The nanobody covers a surface of the Enterocloster HPr-family phosphocarrier where loops, strand residues and the end of a helix meet, offering an exposed tryptophan among charged side chains.

Target sequence: MQVVSARVTEPVGFHARPAAVAVTQAGRFKCSVELRYKDRTADMKSIIQIMKMGIPWDAQIEICCAGEDEKEAAEVIGRTMREKGLIE

Starting nanobody: QVQLVESGGGLVQAGGSLRLSCAASGYTSSITSMGWFRQAPGKEREGVAAMALISGITLYADSVKGRFTISRDKGKNTVYLQMDSLKPEDTATYYCAAKVRLPSGYYKSQWGQGTQVTVSS

Structure prediction before any mutation:
Amino acid sequence: MQVVSARVTEPVGFHARPAAVAVTQAGRFKCSVELRYKDRTADMKSIIQIMKMGIPWDAQIEICCAGEDEKEAAEVIGRTMREKGLIE
Amino acid sequence: QVQLVESGGGLVQAGGSLRLSCAASGYTSSITSMGWFRQAPGKEREGVAAMALISGITLYADSVKGRFTISRDKGKNTVYLQMDSLKPEDTATYYCAAKVRLPSGYYKSQWGQGTQVTVSS
């Protein structure tokens, strides 16, 4: 399992367009991609689950990738979300 | 580097008003959004209001909608938080935050030092 630990830098959090960006990136990979915030978890490939999490600006999150492409998934998802300004 | 300085905090009676200011300095062209957070003792820091500086889109926490207004000076990187109909529950340290694009192309949140708002009953 590969884990990306990050802090959310998007003012609207993971709503609407930021949620769609996250889902699109997670969907590129075969491994499971789980978004964790406090005691809650969501399938990062599900826009409904991400939006229901209510993740705000400044939230501390983890992105957990588990499966055959977990290393590439963690690296690419982490880098892309940082480049898009969703996390720092 | 970007620096944020809050001002305008103080003691006010319930039902009163205060206006907070946040002045940004340094590489202010790198700022894409600004906002206000607050933290009461023993509680987590929570978002209060935010503004995307280019689009002007604003958002508010449910607990302050209709009472607080975020605004900015056009042409300056100064944002304001007008706080009306204040309640004792609004007592907190208020922090200004900015979303800043770094030379690397990545982003980070930059924080001010905070200003105290105390609302007495």

At the outset, binder Phe37, Ala50 and Ala97 lie against target Trp57, while binder Glu44 and Arg45 form salt bridges with target Lys38 and Asp58. Numbering is sequential along each chain, without an antibody scheme. All structures and outcomes here are computed predictions, and none comes from an experiment. Each candidate is made from, and compared with, the incumbent, the best design so far.

## Candidate 1: p.Ser109Thr

Binder Ser109, in CDR3, hydrogen-bonds to target Trp57 and has a backbone hydrogen bond with target Glu88. What does an added methyl group do?

Result: It is expected to hurt greatly. No reliable binding arrangement emerges, so contacts cannot explain the drop.

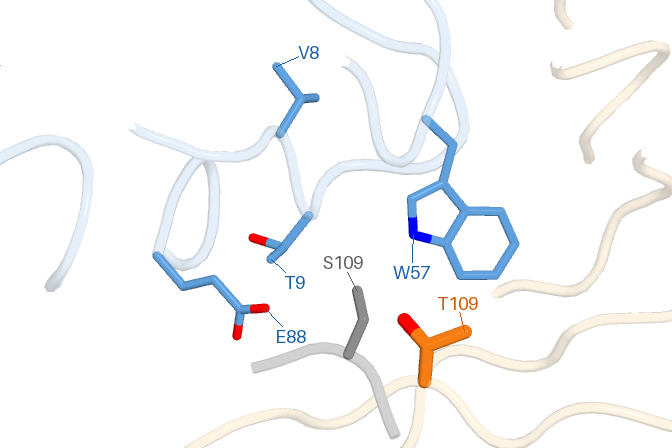
p.Ser109Thr, with the old side chain gray, the new one orange, and target Val8, Thr9, Trp57 and Glu88 blue. Each close-up shows one of several predicted models, with close polar atoms joined by dashes; the description keeps to bonds found in a majority of the models.

## Candidate 2: p.Tyr107Phe

In CDR3, binder Tyr107 rests against target Lys84 and Gly85, where the helix ends. What happens without its hydroxyl?

Result: Predicted binding is stronger, and Phe107 is carried forward. The ring keeps Gly85 but leaves Lys84, suggesting that the hydroxyl is dispensable, though that alone does not explain a gain.

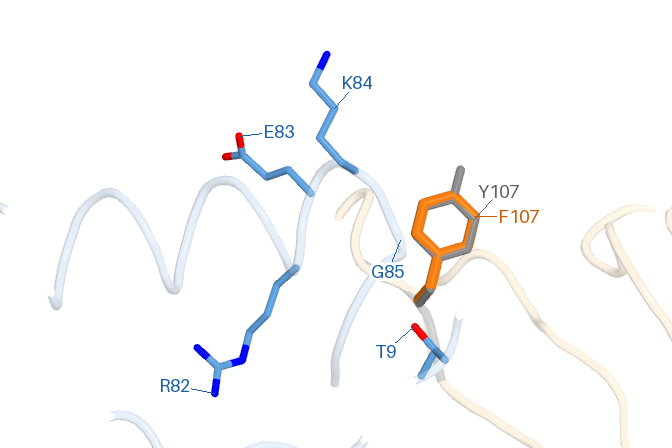
p.Tyr107Phe beside target Lys84 and Gly85.

## Candidate 3: p.Phe107Gln

Binder Phe107 lies on target Gly85. Can a flexible, polar amide take the ring's place?

Result: The candidate scores far below the incumbent and cannot be placed with confidence. Glycine leaves its backbone exposed, and a flat ring probably covers it better than glutamine can.

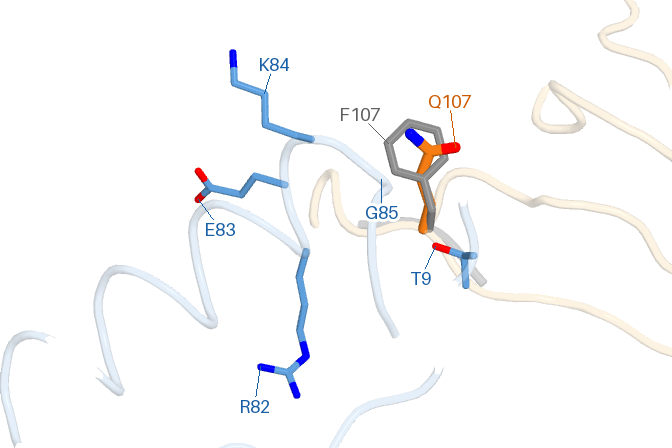
p.Phe107Gln near target Lys84 and Gly85.

## Candidate 4: p.Lys99Ser

Binder Lys99, in CDR3, touches target Thr9 and Gly85, forms a salt bridge with Glu10 and hydrogen-bonds to the Gly85 backbone. How does a short, polar serine compare?

Result: The edit is predicted to be very harmful, leaving the binder's position uncertain. Serine presumably lacks both the reach and the charge to link these two target loops.

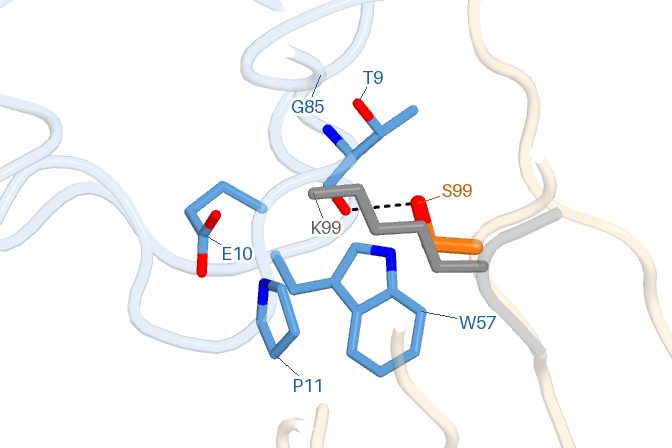
p.Lys99Ser with target Thr9, Glu10 and Gly85.

## Candidate 5: p.Lys99Ile

The same binder lysine offers target Thr9, Glu10 and Gly85 a hydrocarbon stem and a charged tip. Is hydrocarbon alone enough?

Result: Predicted binding is much weaker. The binder shifts, and Ile99 meets target Thr9, Glu10, Pro11 and Trp57 without the salt bridge or hydrogen bond. Packing apparently cannot replace those polar links.

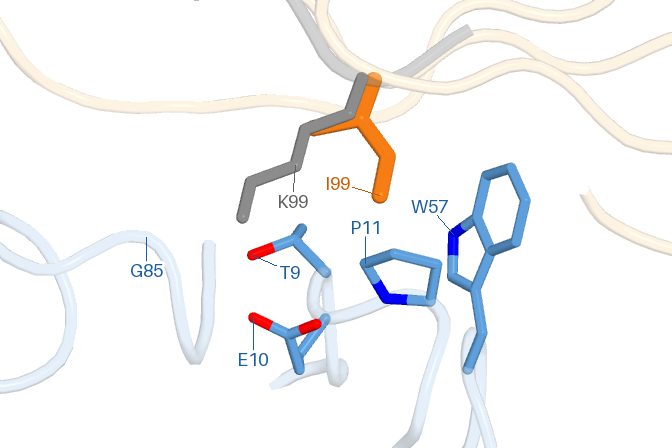
p.Lys99Ile among target Thr9, Glu10, Pro11, Trp57 and Gly85.

## Candidate 6: p.Ser33Ala

Binder Ser33, in CDR1, just grazes target Pro11. What follows from trimming it to a methyl group?

Result: The edit is predicted to be helpful, and Ala33 joins the incumbent. It lightly brushes target Pro11 and Trp57, whose largely nonpolar rings may prefer a methyl neighbour to a hydroxyl.

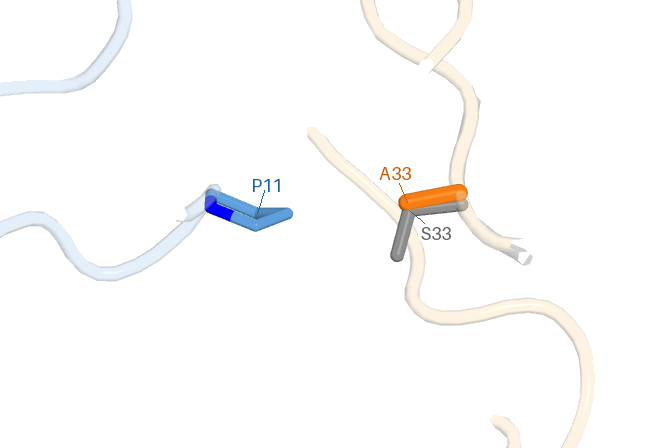
p.Ser33Ala next to target Pro11.

## Candidate 7: p.Ser109Val

Binder Ser109 still has its hydrogen bonds with target Trp57 and Glu88. How does a branched, nonpolar side chain fare here?

Result: It is far inferior by the score. Val109 contacts target Thr9 and Trp57 and keeps the backbone bond to Glu88, but loses the hydrogen bond to Trp57. Binder Lys99 also leaves target Pro11, and binder Arg45 approaches the like-charged target Arg7. The lost bond and these rearrangements may all contribute.

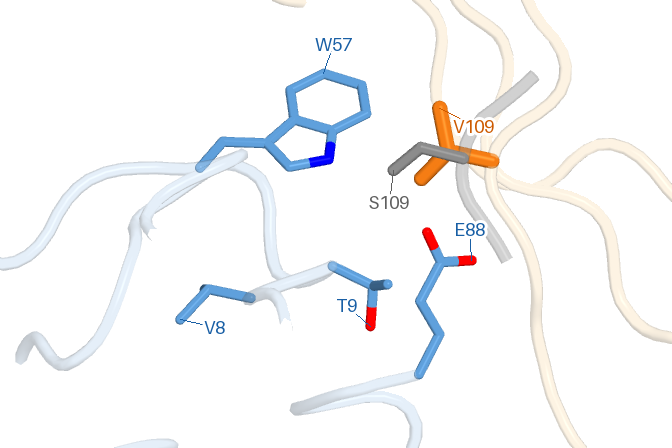
p.Ser109Val with target Thr9, Trp57 and Glu88.

## Candidate 8: p.Gly35Tyr

Binder Gly35, in CDR1, makes only faint contact with target Trp57. What if an aromatic ring is added?

Result: The candidate scores far below the incumbent, with no dependable model of the complex. Tyrosine likely crowds the space that the target tryptophan occupies.

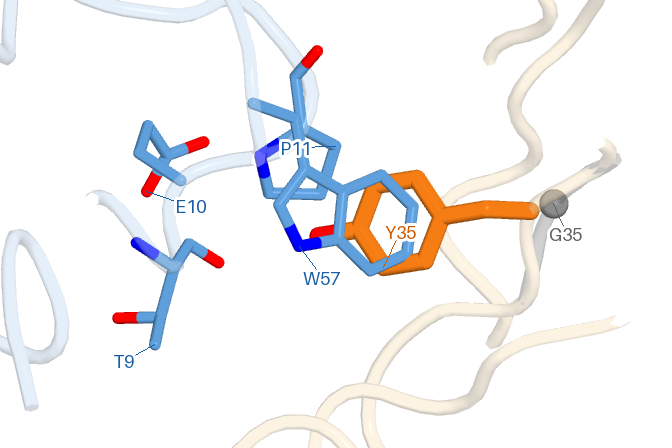
p.Gly35Tyr laid onto the earlier design's pose, near target Pro11 and Trp57.

## Candidate 9: p.Lys99Tyr

Binder Lys99 lies along target Thr9, Pro11 and Gly85, bonding with Glu10 and the Gly85 backbone. Can tyrosine, also long and a hydrogen-bond donor, serve?

Result: Predicted binding is far weaker, and the binder's placement is unresolved. A rigid, neutral ring seems a poor substitute for a flexible cation beside Glu10.

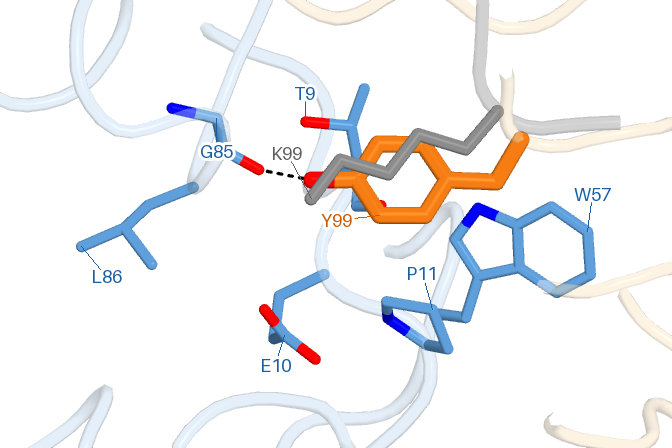
p.Lys99Tyr amid target Thr9, Glu10, Pro11 and Gly85.

## Candidate 10: p.Ser109Thr

Binder Ser109 bonds with target Trp57 and Glu88 as before, but the incumbent now carries Ala33 and Phe107. What does threonine do in this setting?

Result: It is superior by the score, and Thr109 is kept. Both hydrogen bonds remain, and added packing against Trp57 plausibly supplies the gain. The same edit scores far below the starting design in candidate 1, so context matters, though the roles of Ala33 and Phe107 cannot be separated.

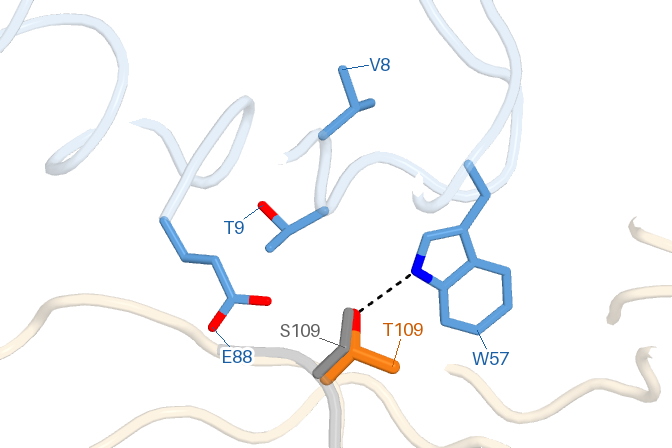
p.Ser109Thr beside target Trp57 and Glu88.

## Candidate 11: p.Phe107Tyr

Binder Phe107 still covers target Gly85. Does restoring the original hydroxyl matter?

Result: The edit is predicted to be harmless but brings no gain, so Phe107 stays. Tyrosine covers Gly85 too. The ring seems to be what counts, and phenylalanine's earlier advantage does not carry into this setting.

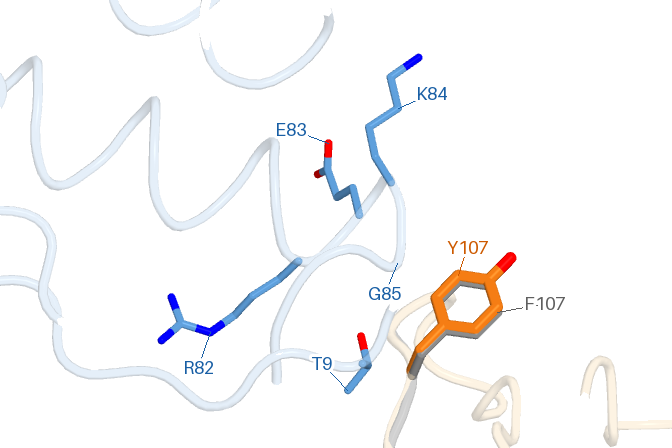
p.Phe107Tyr near target Lys84 and Gly85.

## Candidate 12: p.Lys108His

Binder Lys108, in CDR3, only skims target Thr9 and Glu88. What does histidine change?

Result: The candidate scores about level with the incumbent, which keeps Lys108. His108 gains a hydrogen bond to Glu88, perhaps offset by losing lysine's positive charge near that acid.

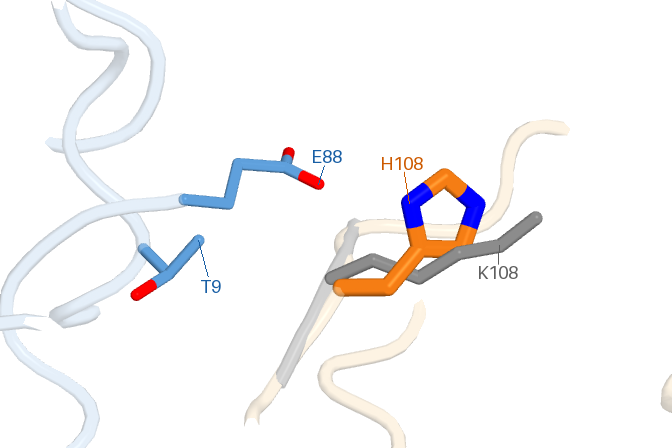
p.Lys108His with target Thr9 and Glu88.

## Candidate 13: p.Ile54Ser

Binder Ile54, in CDR2, has no consistent contact with the target. Does a smaller, polar residue make a difference?

Result: Predicted binding is essentially unchanged, and Ile54 remains. Serine finds no regular partner either, so the position probably lies outside the interface.

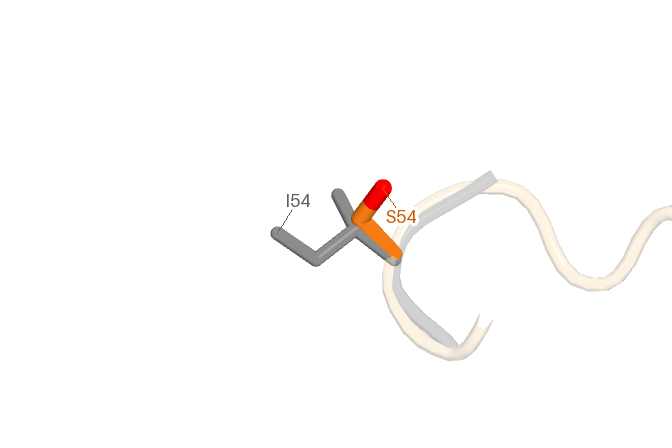
p.Ile54Ser, with no target residue close enough to draw.

## Candidate 14: p.Gly35Asp

Binder Gly35 sits just within reach of target Trp57. How does aspartate, smaller than tyrosine and charged, fare?

Result: It is expected to hurt badly, and no convincing complex emerges. With two such different side chains disfavoured, lack of room is the likeliest shared cause, and burying a charge may add to the cost.

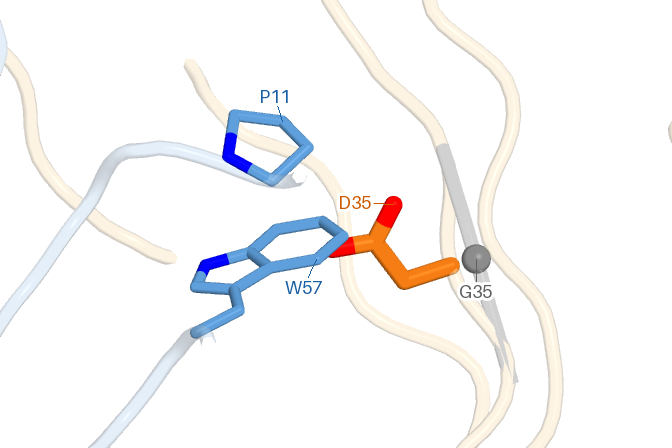
p.Gly35Asp laid onto the earlier design's pose, beside target Pro11 and Trp57.

## Candidate 15: p.Tyr106Leu

Binder Tyr106, in CDR3, leans on Arg82 and Glu83 of the target helix. Must this residue be aromatic?

Result: Leucine is about equal by the score, and Tyr106 is retained. Leu106 contacts the same pair, suggesting that nonpolar bulk against their side-chain stems is sufficient.

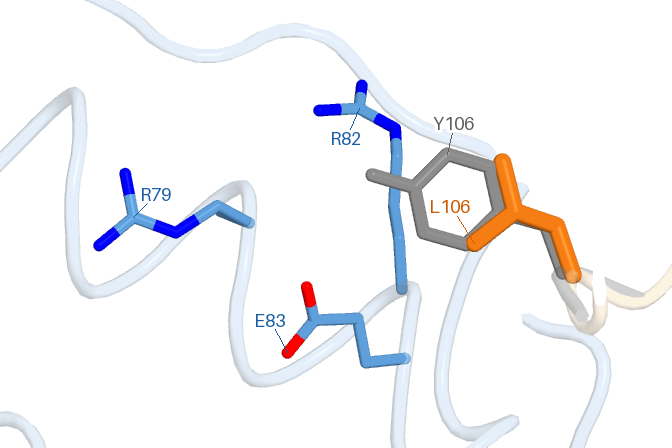
p.Tyr106Leu near target Arg79, Arg82 and Glu83.

## Candidate 16: p.Tyr106Asp

The target partners of binder Tyr106, Arg82 and Glu83, carry opposite charges. What happens when an acid faces them?

Result: Predicted binding is much weaker. Asp106 holds no lasting contact, perhaps because it is short and repelled by Glu83. The binder shifts, bringing its Ala50 onto target Pro11 and its Ala52 and Ile57 onto target Val12. Meanwhile, binder Glu44 loses its salt bridge to target Lys38, binder Lys99 its packing against target Gly85, and binder Thr109 its hydrogen bond to target Trp57.

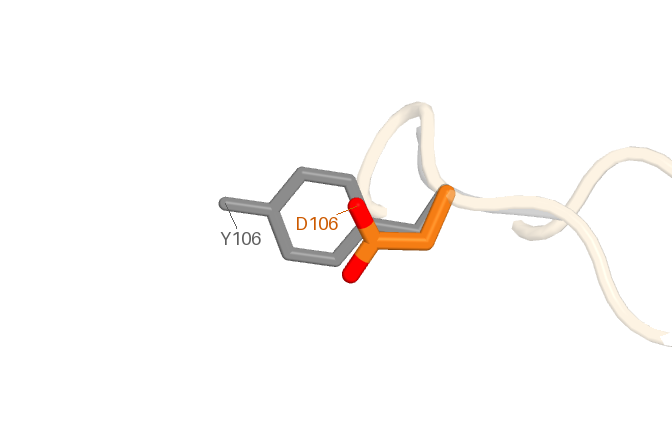
p.Tyr106Asp, with the old binder laid onto the new pose and no target residue close enough to draw.

## Candidate 17: p.Lys99Phe

Binder Lys99 retains its contacts with target Thr9, Glu10, Pro11 and Gly85. How does a wholly nonpolar ring compare?

Result: The candidate is far inferior by the score and has no trustworthy placement, so Lys99 stays. Like serine, isoleucine and tyrosine, phenylalanine cannot form the salt bridge to Glu10, which is probably their common weakness.

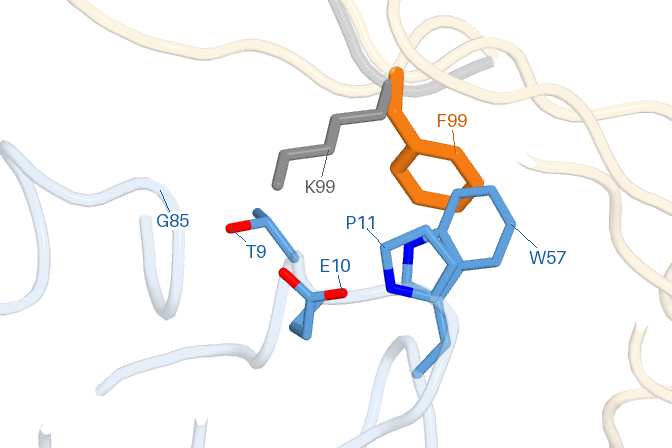
p.Lys99Phe laid onto the earlier design's pose, near target Thr9, Glu10, Pro11 and Gly85.

## The best design

Candidate 10, carrying p.Ser33Ala, p.Tyr107Phe and p.Ser109Thr, is the overall best. It scores far above the starting nanobody, and its interface is predicted with confidence.

Final sequence: QVQLVESGGGLVQAGGSLRLSCAASGYTSSITAMGWFRQAPGKEREGVAAMALISGITLYADSVKGRFTISRDKGKNTVYLQMDSLKPEDTATYYCAAKVRLPSGYFKTQWGQGTQVTVSS

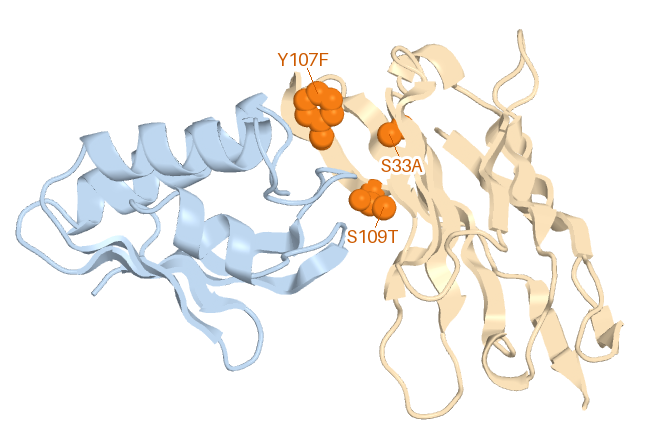
The whole final complex, with the target pale blue, the binder pale orange and the side chains that differ from the start as orange spheres.

## What this target wants

The predictions favour a close fit around target Trp57 and Pro11. On the binder, that means glycine at 35 to leave room, a small nonpolar alanine at 33, and a hydroxyl at 109, where threonine is preferred once Ala33 and Phe107 are present.

They also favour binder Lys99, which links target Glu10 to the Gly85 backbone, an aromatic ring at binder position 107 over Gly85, and tyrosine or leucine at 106 against the target helix. Binder positions 54 and 108 tolerate the edits tried. Binder Phe37, Ala50, Ala97 and Trp111 pack around target Trp57 and Asp58, and binder Glu44 and Arg45 supply salt bridges, but no candidate tests these residues.

The binder changes to avoid, by these predictions, are neutral replacements for Lys99, bulk or charge at 35, valine at 109, and glutamine at 107 or aspartate at 106 in place of a broad packing surface.